Target: a DUF4625 domain-containing protein from Flavobacteriaceae. MKKLMYLSVVSVIMALTACNKDEVNESMDFQQDEKTGQVEIIDSKENKNLVIGIAPGLYGPKKVKALKNVTYAYHGHPTALNNIPPNKRRYKIYFQVKNPAKPDVEWDPVDSFEVDSNITSLKFPKFGTNNKAKWRIIYSMYHKNNSFFTYSFKKKVTVINN

Starting binder, an 85-residue minibinder and the first template (the best design so far): MTIEAIEQMFEDLNFDALARLLGVDDDEDDDDDLFLGKRVKGPDGEPRLLVHLERRTADKTRTYRALFDADAKPVRPIETTERDN

This is the structural model for those sequences.
């Protein structure tokens, strides 16, 4: 059975910003339920201790508890990185989830973050009403200013909600 | 289809479409995938796109590599290799 993909309209990003019209004392009330699906990035930093012999991969747990601090490490192949100096490397980490409320979307994109380097600590939210949620992490490295180049690891993660 | 459309699949994180482009089935829950997309030049300077999938299962790693011309046609058969983990 083939599912149709919908492009969801992102509703309110506050990108609009209204948030604050800082200069005026306005705030937008968000219900707490709207924040239950957000990933929290705790920090991201480069591993300064090179470990020789580690195979390329996205290292980190495939089964985690929601709200628990976990770490994922992107370890790229040196030969694939040869033409990208470290100061031109940029990283982005993306989070997707199987969302029963959107059955026509195979993987529902829920968050993404530019991150400082190849190691990122984070917490998954509780998501949905089931005991578990299936998530997918994509951790990508790209060249800041260059022609198309993308080097991405994809890993499925089961997040336990209770 | 053009190589820009394939690049858009990467931008959209449409990895299922990319795997299908390489003739590869959907991944299993325990599989870890590496996708590499890189624009390169052909012998006469023409644009080409390298697409590389490395799928790691519990026991084996399979690599699928294609080099597409500007019209998204492979310039040679898709390369497939396999190694033990």
């Amino acid at each position: 059975m083939k599912k149709l993909m919908y492009l969801s309209v992102v509703s309110v990003i506050m990108a609009l910003t209204a948030c604050n019209k800082d200069e005026v004392n306005e705030s937008m009330d968000f219900q707490q339920d709207e924040k239950t699906g957000q990933v929290e990035i705790i920090d991201s930093k480069e591993n300064k201790n090179l470990v020789i012999g580690i195979a390329p991969g996205l290292y980190g747990p495939k089964k985690v508890k929601a709200l628990k601090n976990v770490t994922y490490a992107y370890h790229g192949h040196p030969t694939a990185l040869n033409n990208i100096p470290p100061n031109k490397r940029r990283y982005k980490i993306y989070f997707q989830v199987k969302n029963p409320a959107k059955p026509d979307v195979e993987w529902d994109p829920v968050d993404s973050f530019e991150v400082d380097s190849n190691i990122t600590s984070l917490k998954f939210p509780k998501f949905g009403t089931n005991n578990k949620a299936k998530w997918r992490i994509i951790y990508s490295m790209y060249h800041k200013n260059n022609s198309f180049f993308t080097y991405s690891f994809k890993k499925k993660v089961t997040v336990i909600n209770n | 289809m053009t190589i820009e459309a394939i690049e858009q699949m990467f931008e959209d994180l449409n990895f299922d479409a990319l795997a299908r482009l390489l003739g590869v089935d959907d991944d299993e829950d325990d599989d870890d995938d590496l996708f590499l997309g890189k624009r390169v030049k052909g012998p006469d300077g023409e644009p080409r796109l390298l697409v590389h999938l490395e799928r790691r299962t519990a026991d084996k790693t399979r690599t699928y590599r294609a080099l597409f011309d500007a019209d998204a046609k492979p310039v040679r058969p898709i390369e497939t290799t396999e190694r033990d983990n």

Every structure and every statement about binding here came from computation, not from a laboratory measurement.

## Mutant 1: E11L, D32Q, F35M

Three swaps were made together in the starting design, and the mutant was far inferior to it by the score. The template was kept. Glu11, in the binder's first helix, had only grazed the target's Phe148, and Leu11 made similarly light contact with Ser147. Asp32, at the start of the binder's first strand, had formed salt bridges with the target's Lys62 and Lys155; Gln32 lay against Phe153 instead. Phe35, further along that strand, had paired backbone to backbone with Ser152, and Met35 left only light contacts with Thr150, Tyr151 and Ser152. The binder also shifted, and Phe10 lost Thr150. Giving up two charge pairs may have hurt, but this mutant alone cannot divide the blame among its swaps.

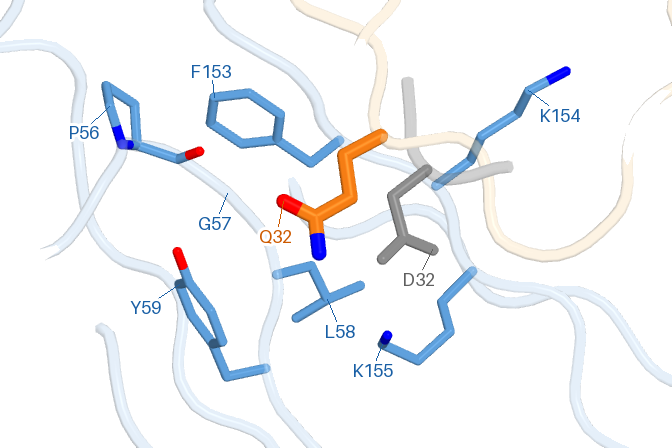
Close-up of D32Q, with the old side chain in gray, the new one in orange and target residues including Leu58, Phe153 and Lys155 in blue. In every panel, a dashed line is a polar contact in that particular model; the text follows the consensus of the predictions, so the two can differ.

## Mutant 2: F35M

Here F35M was tried alone on the same template. It was expected to reduce affinity by a wide margin, so Phe35 stayed. The strand's backbone pairing with the target's Ser152 was no longer seen, and Met35 only brushed Thr150 and Tyr151. Elsewhere, the binder's Asp27 lost its salt bridge with Lys154, Asp29 lost the one with Lys134, and the backbone of Asp30 lost its hydrogen bond to Lys62. Asp16 gained a salt bridge with Arg136, which evidently did not compensate in the prediction. Methionine is hydrophobic but not aromatic, so the aromatic ring may matter here, although the contacts do not show how.

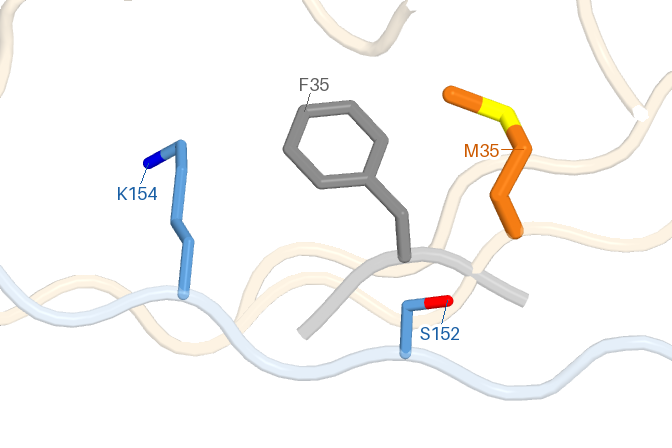
Close-up of F35M, with the target's Ser152 and Lys154.

## Mutant 3: F10A

The single swap F10A shortened a side chain in the binder's first helix. The mutant underperformed the template in silico by a large margin, and Phe10 was retained. Phe10 had lain against the target's Phe148 and Thr150. With Ala10, the modelling did not settle on a trustworthy placement of the binder, so no new contacts can be read. A likely reason is size: alanine offers far less hydrophobic surface to Phe148 than phenylalanine does.

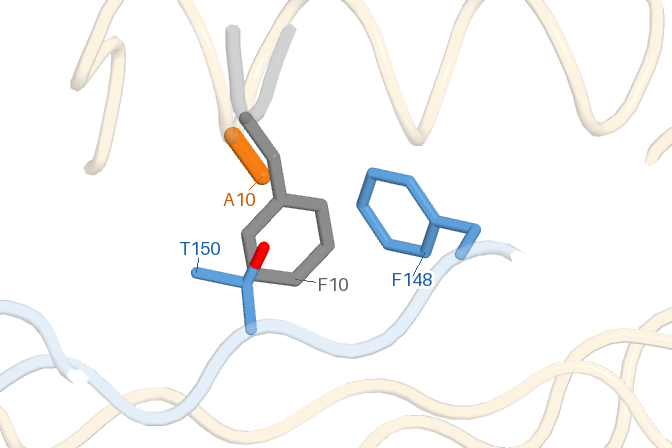
Close-up of F10A, with the mutant laid onto the earlier design's pose beside the target's Phe148 and Thr150.

## Mutant 4: F10M, L13Q, F35M

This mutant combined F10M in the first helix, L13Q in the loop after it and F35M in the first strand. It was predicted to bind much worse than the template, which therefore did not change. Met10 kept only a light touch on the target's Phe148, where Phe10 had covered both Phe148 and Thr150. Gln13 still rested on Tyr94 and Ile138, as Leu13 had, and added hydrogen bonds to Ser140 and Ser152. Met35 packed against Thr150, but the backbone pairing with Ser152 was gone. The binder shifted, and Asp27 lost its salt bridges with Lys154 and Lys156. Since F35M had been costly alone, it may account for much of the drop; the effects of F10M and L13Q cannot be separated here.

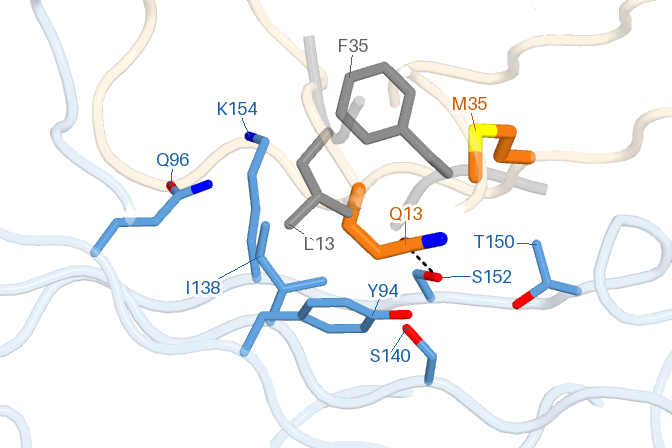
Close-up of L13Q and F35M, with target residues including Tyr94, Ile138, Ser140, Thr150 and Ser152.

## Mutant 5: D30Y, G37L, K38V

The swaps were D30Y in the loop before the first strand, and G37L and K38V within that strand. By the score, the result was far inferior, and none of the three was carried forward. Asp30 had made a hydrogen bond to the target's Lys62 through its backbone; Tyr30 instead bonded to Lys154 and lay on Lys156. Gly37 had paired backbone to backbone with Thr150, and Lys38 had rested on Phe149. After the binder shifted, Leu37 only brushed Val9, and Val38 only Ser8 and Val9. Glu7 and Phe10 both came away from Phe148. The displaced strand and helix fit the poor prediction, but no single swap can be held responsible.

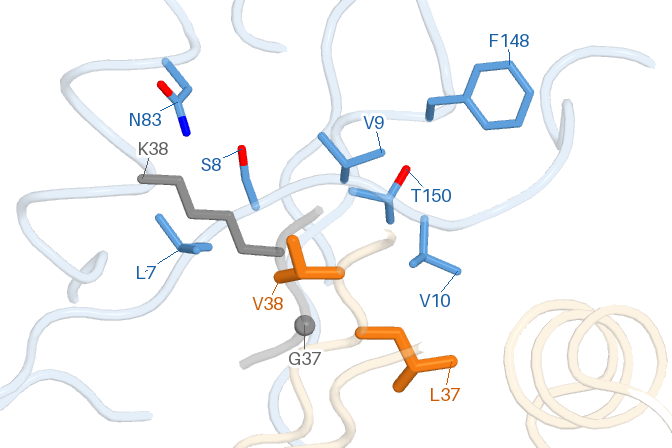
Close-up of G37L and K38V, with target residues including Ser8, Val9, Phe148 and Thr150.

## Mutant 6: L36A

L36A trimmed a leucine in the middle of the binder's first strand. The swap was expected to reduce affinity strongly, and Leu36 remained in the template. Leu36 had packed against the target's Phe149 and Tyr151, whereas Ala36 held no lasting contact. The pose moved, Phe10 lost Thr150, and Asp29 lost its salt bridge with Lys156. Alanine was probably too small to fill the space between the strand and those two aromatic residues.

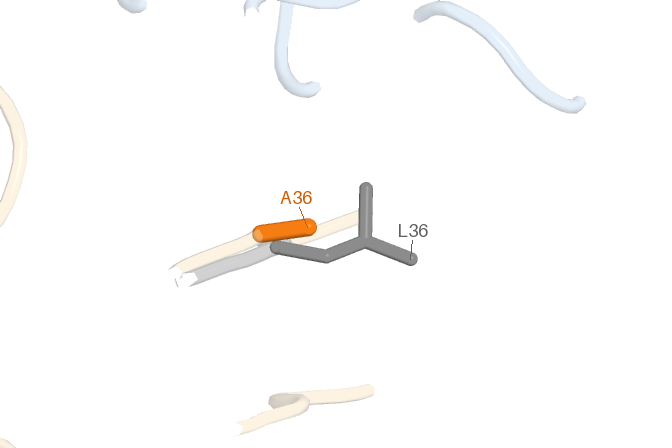
Close-up of L36A, with the old binder laid onto the new pose and no target residue near enough to be drawn.

## Mutant 7: E7F

E7F put an aromatic side chain near the start of the first helix. In silico, the mutant fell far short of the template, so Glu7 was kept. Both Glu7 and Phe7 packed against the target's Phe148, so the direct contact survived. The changes lay nearby: Phe10 lost Thr150, while Gly37 and Arg39 lost their backbone pairing with Thr150 and Phe148. More aromatic surface at Phe148 apparently did not make up for that loosened strand.

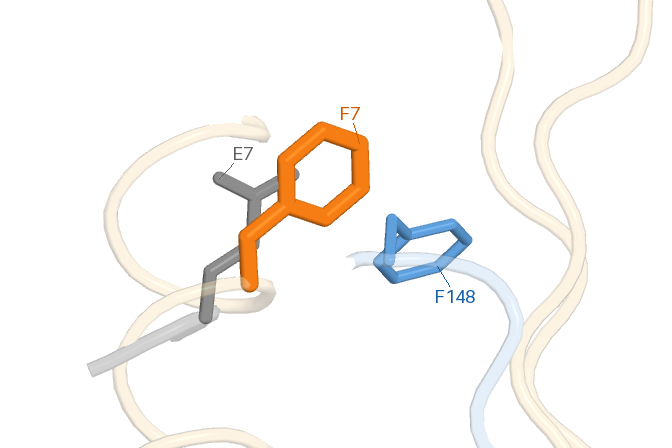
Close-up of E7F, with the target's Phe148.

## Mutant 8: F15K, G37R, L49I

F15K changed the second helix, G37R the first strand and L49I the second strand. The trio was predicted to bind much worse, leaving the template untouched. Phe15 had packed against the target's Ile138, Ser152 and Lys154, Gly37 had paired with Thr150 through the backbone, and Leu49 had sat on Phe148. No reliable placement emerged for the mutant, so its contacts are unknown. Lysine is a plausible misfit beside Ile138 and the like-charged Lys154, but the three swaps were not separated.

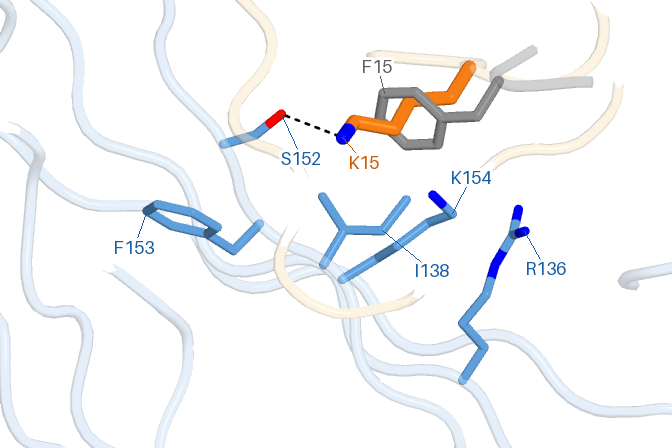
Close-up of F15K, with target residues including Arg136, Ile138, Ser152 and Lys154.

## Mutant 9: F15D

F15D tested the same helix position alone, with the opposite charge. It was far inferior by the score, and Phe15 stayed. Again the model gave no dependable pose to compare with Phe15's packing on the target's Ile138, Ser152 and Lys154. Aspartate could in principle attract Lys154, yet it is small and charged, and probably a poor substitute for an aromatic ring against Ile138.

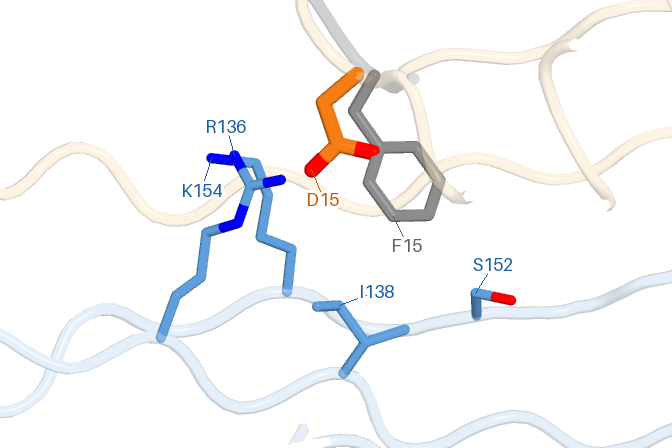
Close-up of F15D, with the mutant laid onto the earlier design's pose beside the target's Arg136, Ile138, Ser152 and Lys154.

## Mutant 10: F35R

F35R returned to the middle of the first strand with a long, positively charged side chain. A large loss of affinity was expected, and the swap was dropped. Phe35's listed contact was its backbone pairing with the target's Ser152; the mutant's placement was too uncertain to show whether that survived. Arginine replaces a hydrophobic ring with a charge, which may be unwelcome, but F35M had also failed without adding one. Charge is therefore not the whole explanation.

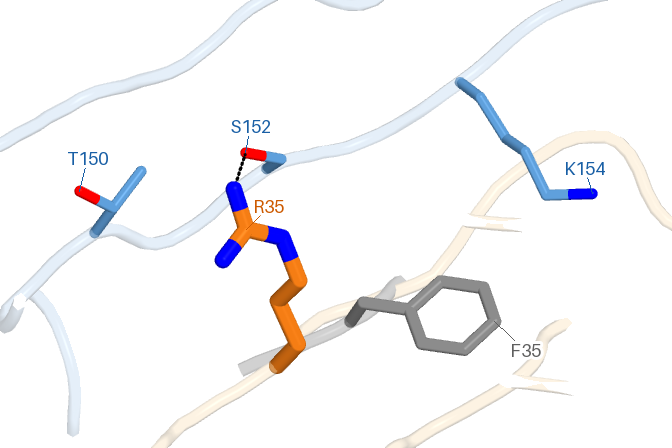
Close-up of F35R, with the target's Thr150, Ser152 and Lys154.

## Mutant 11: E7V, F35L, G37E

E7V in the first helix was joined by F35L and G37E in the first strand. Together they underperformed the template heavily in silico, and all three were set aside. Glu7 had packed on the target's Phe148, while Phe35 and Gly37 had paired through their backbones with Ser152 and Thr150. No trustworthy pose was obtained, so the fate of those contacts is unknown. Leu35, like Met35, is hydrophobic without being aromatic, which may have contributed, but the combination hides each swap's share.

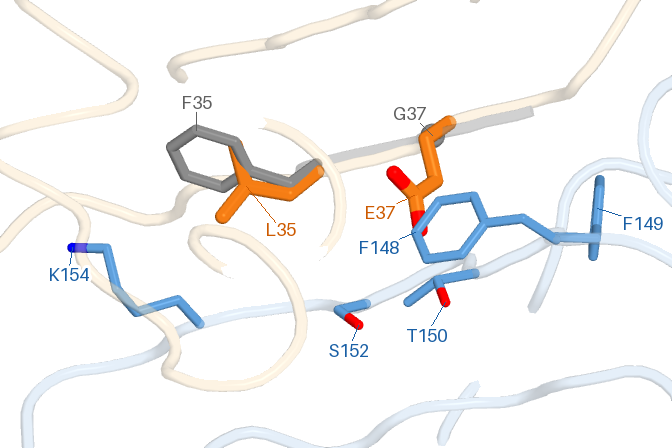
Close-up of F35L and G37E, with the mutant laid onto the earlier design's pose beside target residues including Phe149, Thr150 and Ser152.

## Mutant 12: L13Q, L34V, K38E

This mutant joined L13Q in the loop after the first helix to L34V and K38E in the first strand. It was predicted to bind better than the template, so all three swaps were carried forward. Gln13 kept Leu13's packing on the target's Tyr94 and Ile138 and added a hydrogen bond to Tyr94, while its backbone bonded to Gln96. Val34 still covered Tyr151 and Phe153, and Glu38 still lay on Phe149, as Lys38 had. The binder shifted: Asp16 gained a salt bridge with Arg136, but Phe15 lost Lys154, and Asp27 lost its salt bridges with Lys154 and Lys156. Glutamine's ability to pack and hydrogen-bond at once may have helped, though no swap was tested alone.

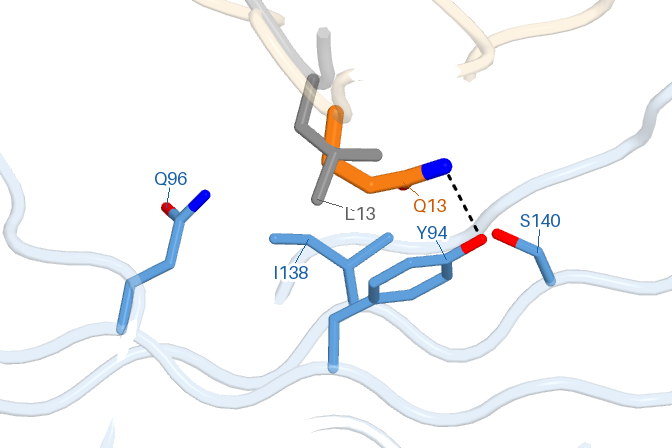
Close-up of L13Q, with the target's Tyr94, Gln96, Ile138 and Ser140.

## Mutant 13: L36E

On the new template, with Gln13, Val34 and Glu38 in place, L36E gave the middle of the first strand a negative charge. The mutant was far inferior by the score, and Leu36 was kept. Glu36 still touched the target's Tyr151 but no longer Phe149. The pose shifted, the backbone of Gln13 lost its bond to Gln96, and Asp32 lost its salt bridge with Lys62. A charged side chain probably suits this aromatic surface less well than leucine.

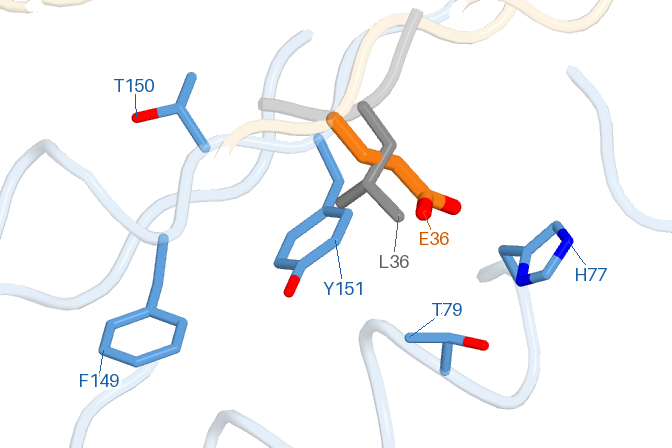
Close-up of L36E, with target residues including Phe149, Thr150 and Tyr151.

## Mutant 14: E7R

E7R reversed the charge near the start of the first helix. It was expected to reduce affinity greatly, so the template kept Glu7. Arg7 packed against the target's Phe148 just as Glu7 had. Around it, Glu11 gained a hydrogen bond to Ser147 and Asp30 a salt bridge with Lys62, while Asp32 lost its own bridge to Lys62 and the backbone of Gln13 let go of Gln96. These mixed changes do not clearly explain so large a drop.

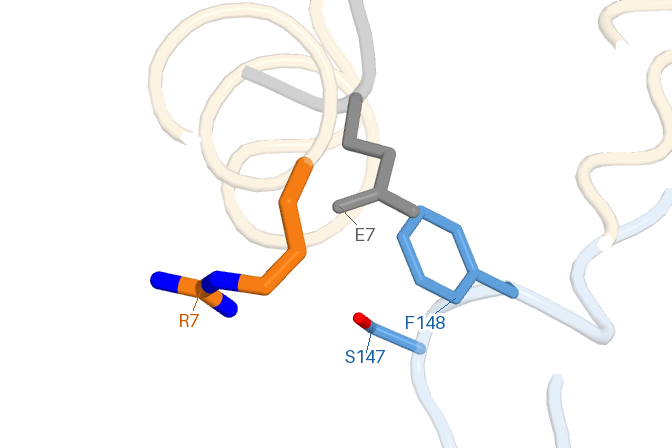
Close-up of E7R, with the target's Ser147 and Phe148.

## Mutant 15: E7Y, D16Y, V34Q

The swaps were E7Y in the first helix, D16Y in the second and V34Q in the first strand. In silico, the trio did much worse than the template, and none was retained. Tyr7 still packed on the target's Phe148. Asp16 had formed a salt bridge with Arg136 despite the nearby like charge of Glu106; Tyr16 only grazed Gln96, Trp107 and Arg136. Gln34 kept Tyr151 but lost Phe153, which Val34 had covered. Phe10 also lost Thr150. The missing charge pair and reduced hydrophobic packing may both have counted, but the swaps cannot be ranked.

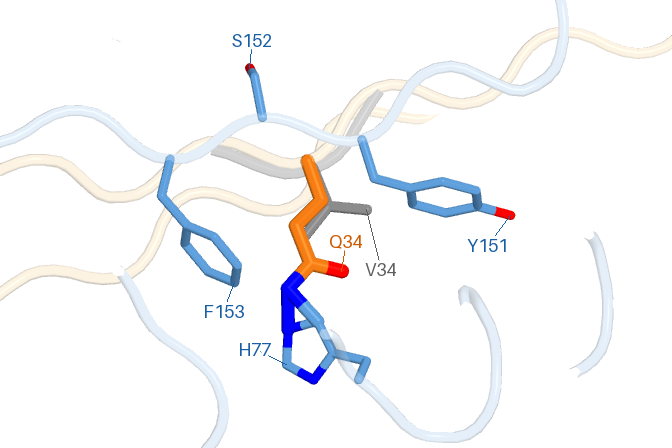
Close-up of V34Q, with the old binder laid onto the new pose beside target residues including Tyr151 and Phe153.

## Mutant 16: D32Q

D32Q replaced the aspartate at the start of the first strand, this time alone and on the template carrying Gln13, Val34 and Glu38. It outperformed that template in silico, and Gln32 was carried forward. Asp32 had formed salt bridges with the target's Lys62 and Lys155. Gln32 gave those up, but its side chain made a hydrogen bond to the backbone of Leu58 and packed against Leu58 and Phe153. The pose shifted as well. An uncharged polar side chain may suit this mixed surface better, combining a hydrogen bond with hydrophobic contact.

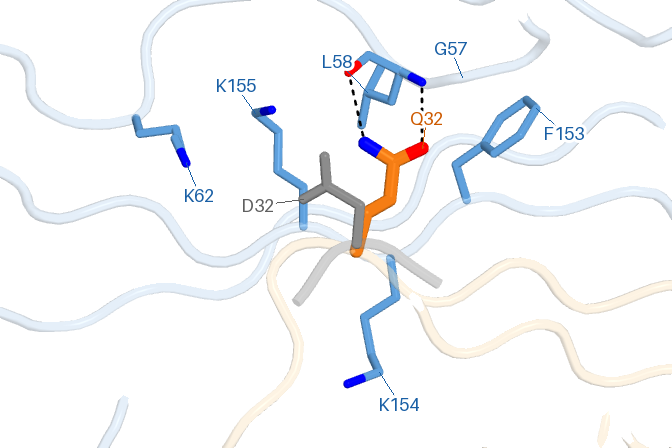
Close-up of D32Q, with target residues including Leu58, Lys62, Phe153 and Lys155.

## The best design and what this target wants

The last mutant was the best design overall by prediction. It differs from the starting binder by L13Q, D32Q, L34V and K38E.

Final design: MTIEAIEQMFEDQNFDALARLLGVDDDEDDDQDVFLGERVKGPDGEPRLLVHLERRTADKTRTYRALFDADAKPVRPIETTERDN

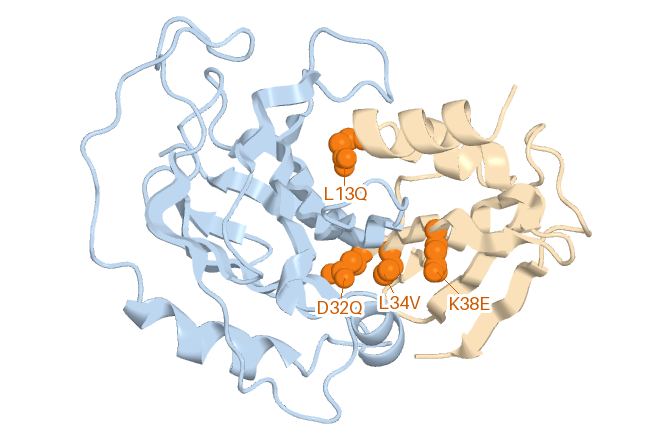
The whole final complex, with the target in pale blue, the binder in pale orange and the side chains that differ from the start as orange spheres.

The predictions favor a binder whose first strand pairs by backbone with the target's 148–154 stretch while hydrophobic side chains cover its aromatic residues. Leu36 is the clearest case: both a smaller residue and a charged one were strongly disfavored beside Phe149 and Tyr151. Phe10 and Phe15 should stay large and aromatic, since every replacement tried was predicted to be much worse, including F10A and F15D alone. Phe35 should also stay, although its contacts do not explain why. So should Glu7: F and R failed alone, V and Y in combinations, and the reason remains unclear.

At the edges, the predictions favor side chains that can both pack and hydrogen-bond. Gln32 is the best supported, having helped alone on the later template; its earlier failure came alongside F35M, which was harmful by itself. Gln13 looks suitable near Tyr94, but it appeared in one poor combination and one good one. Val34 and Glu38 are compatible with the best design, without proof that either helped.

Acidic residues suit the target's basic patches: in the final model, Asp16 and Asp27 pair with Arg136, and Asp30 and Asp33 with Lys154. Yet D32Q shows that a salt bridge is not always the better choice. Gly37 is best left alone, as every combination that replaced it did poorly, though it was never tested singly. Above all, the predictions advise against shrinking or charging the hydrophobic side chains at the center of the interface.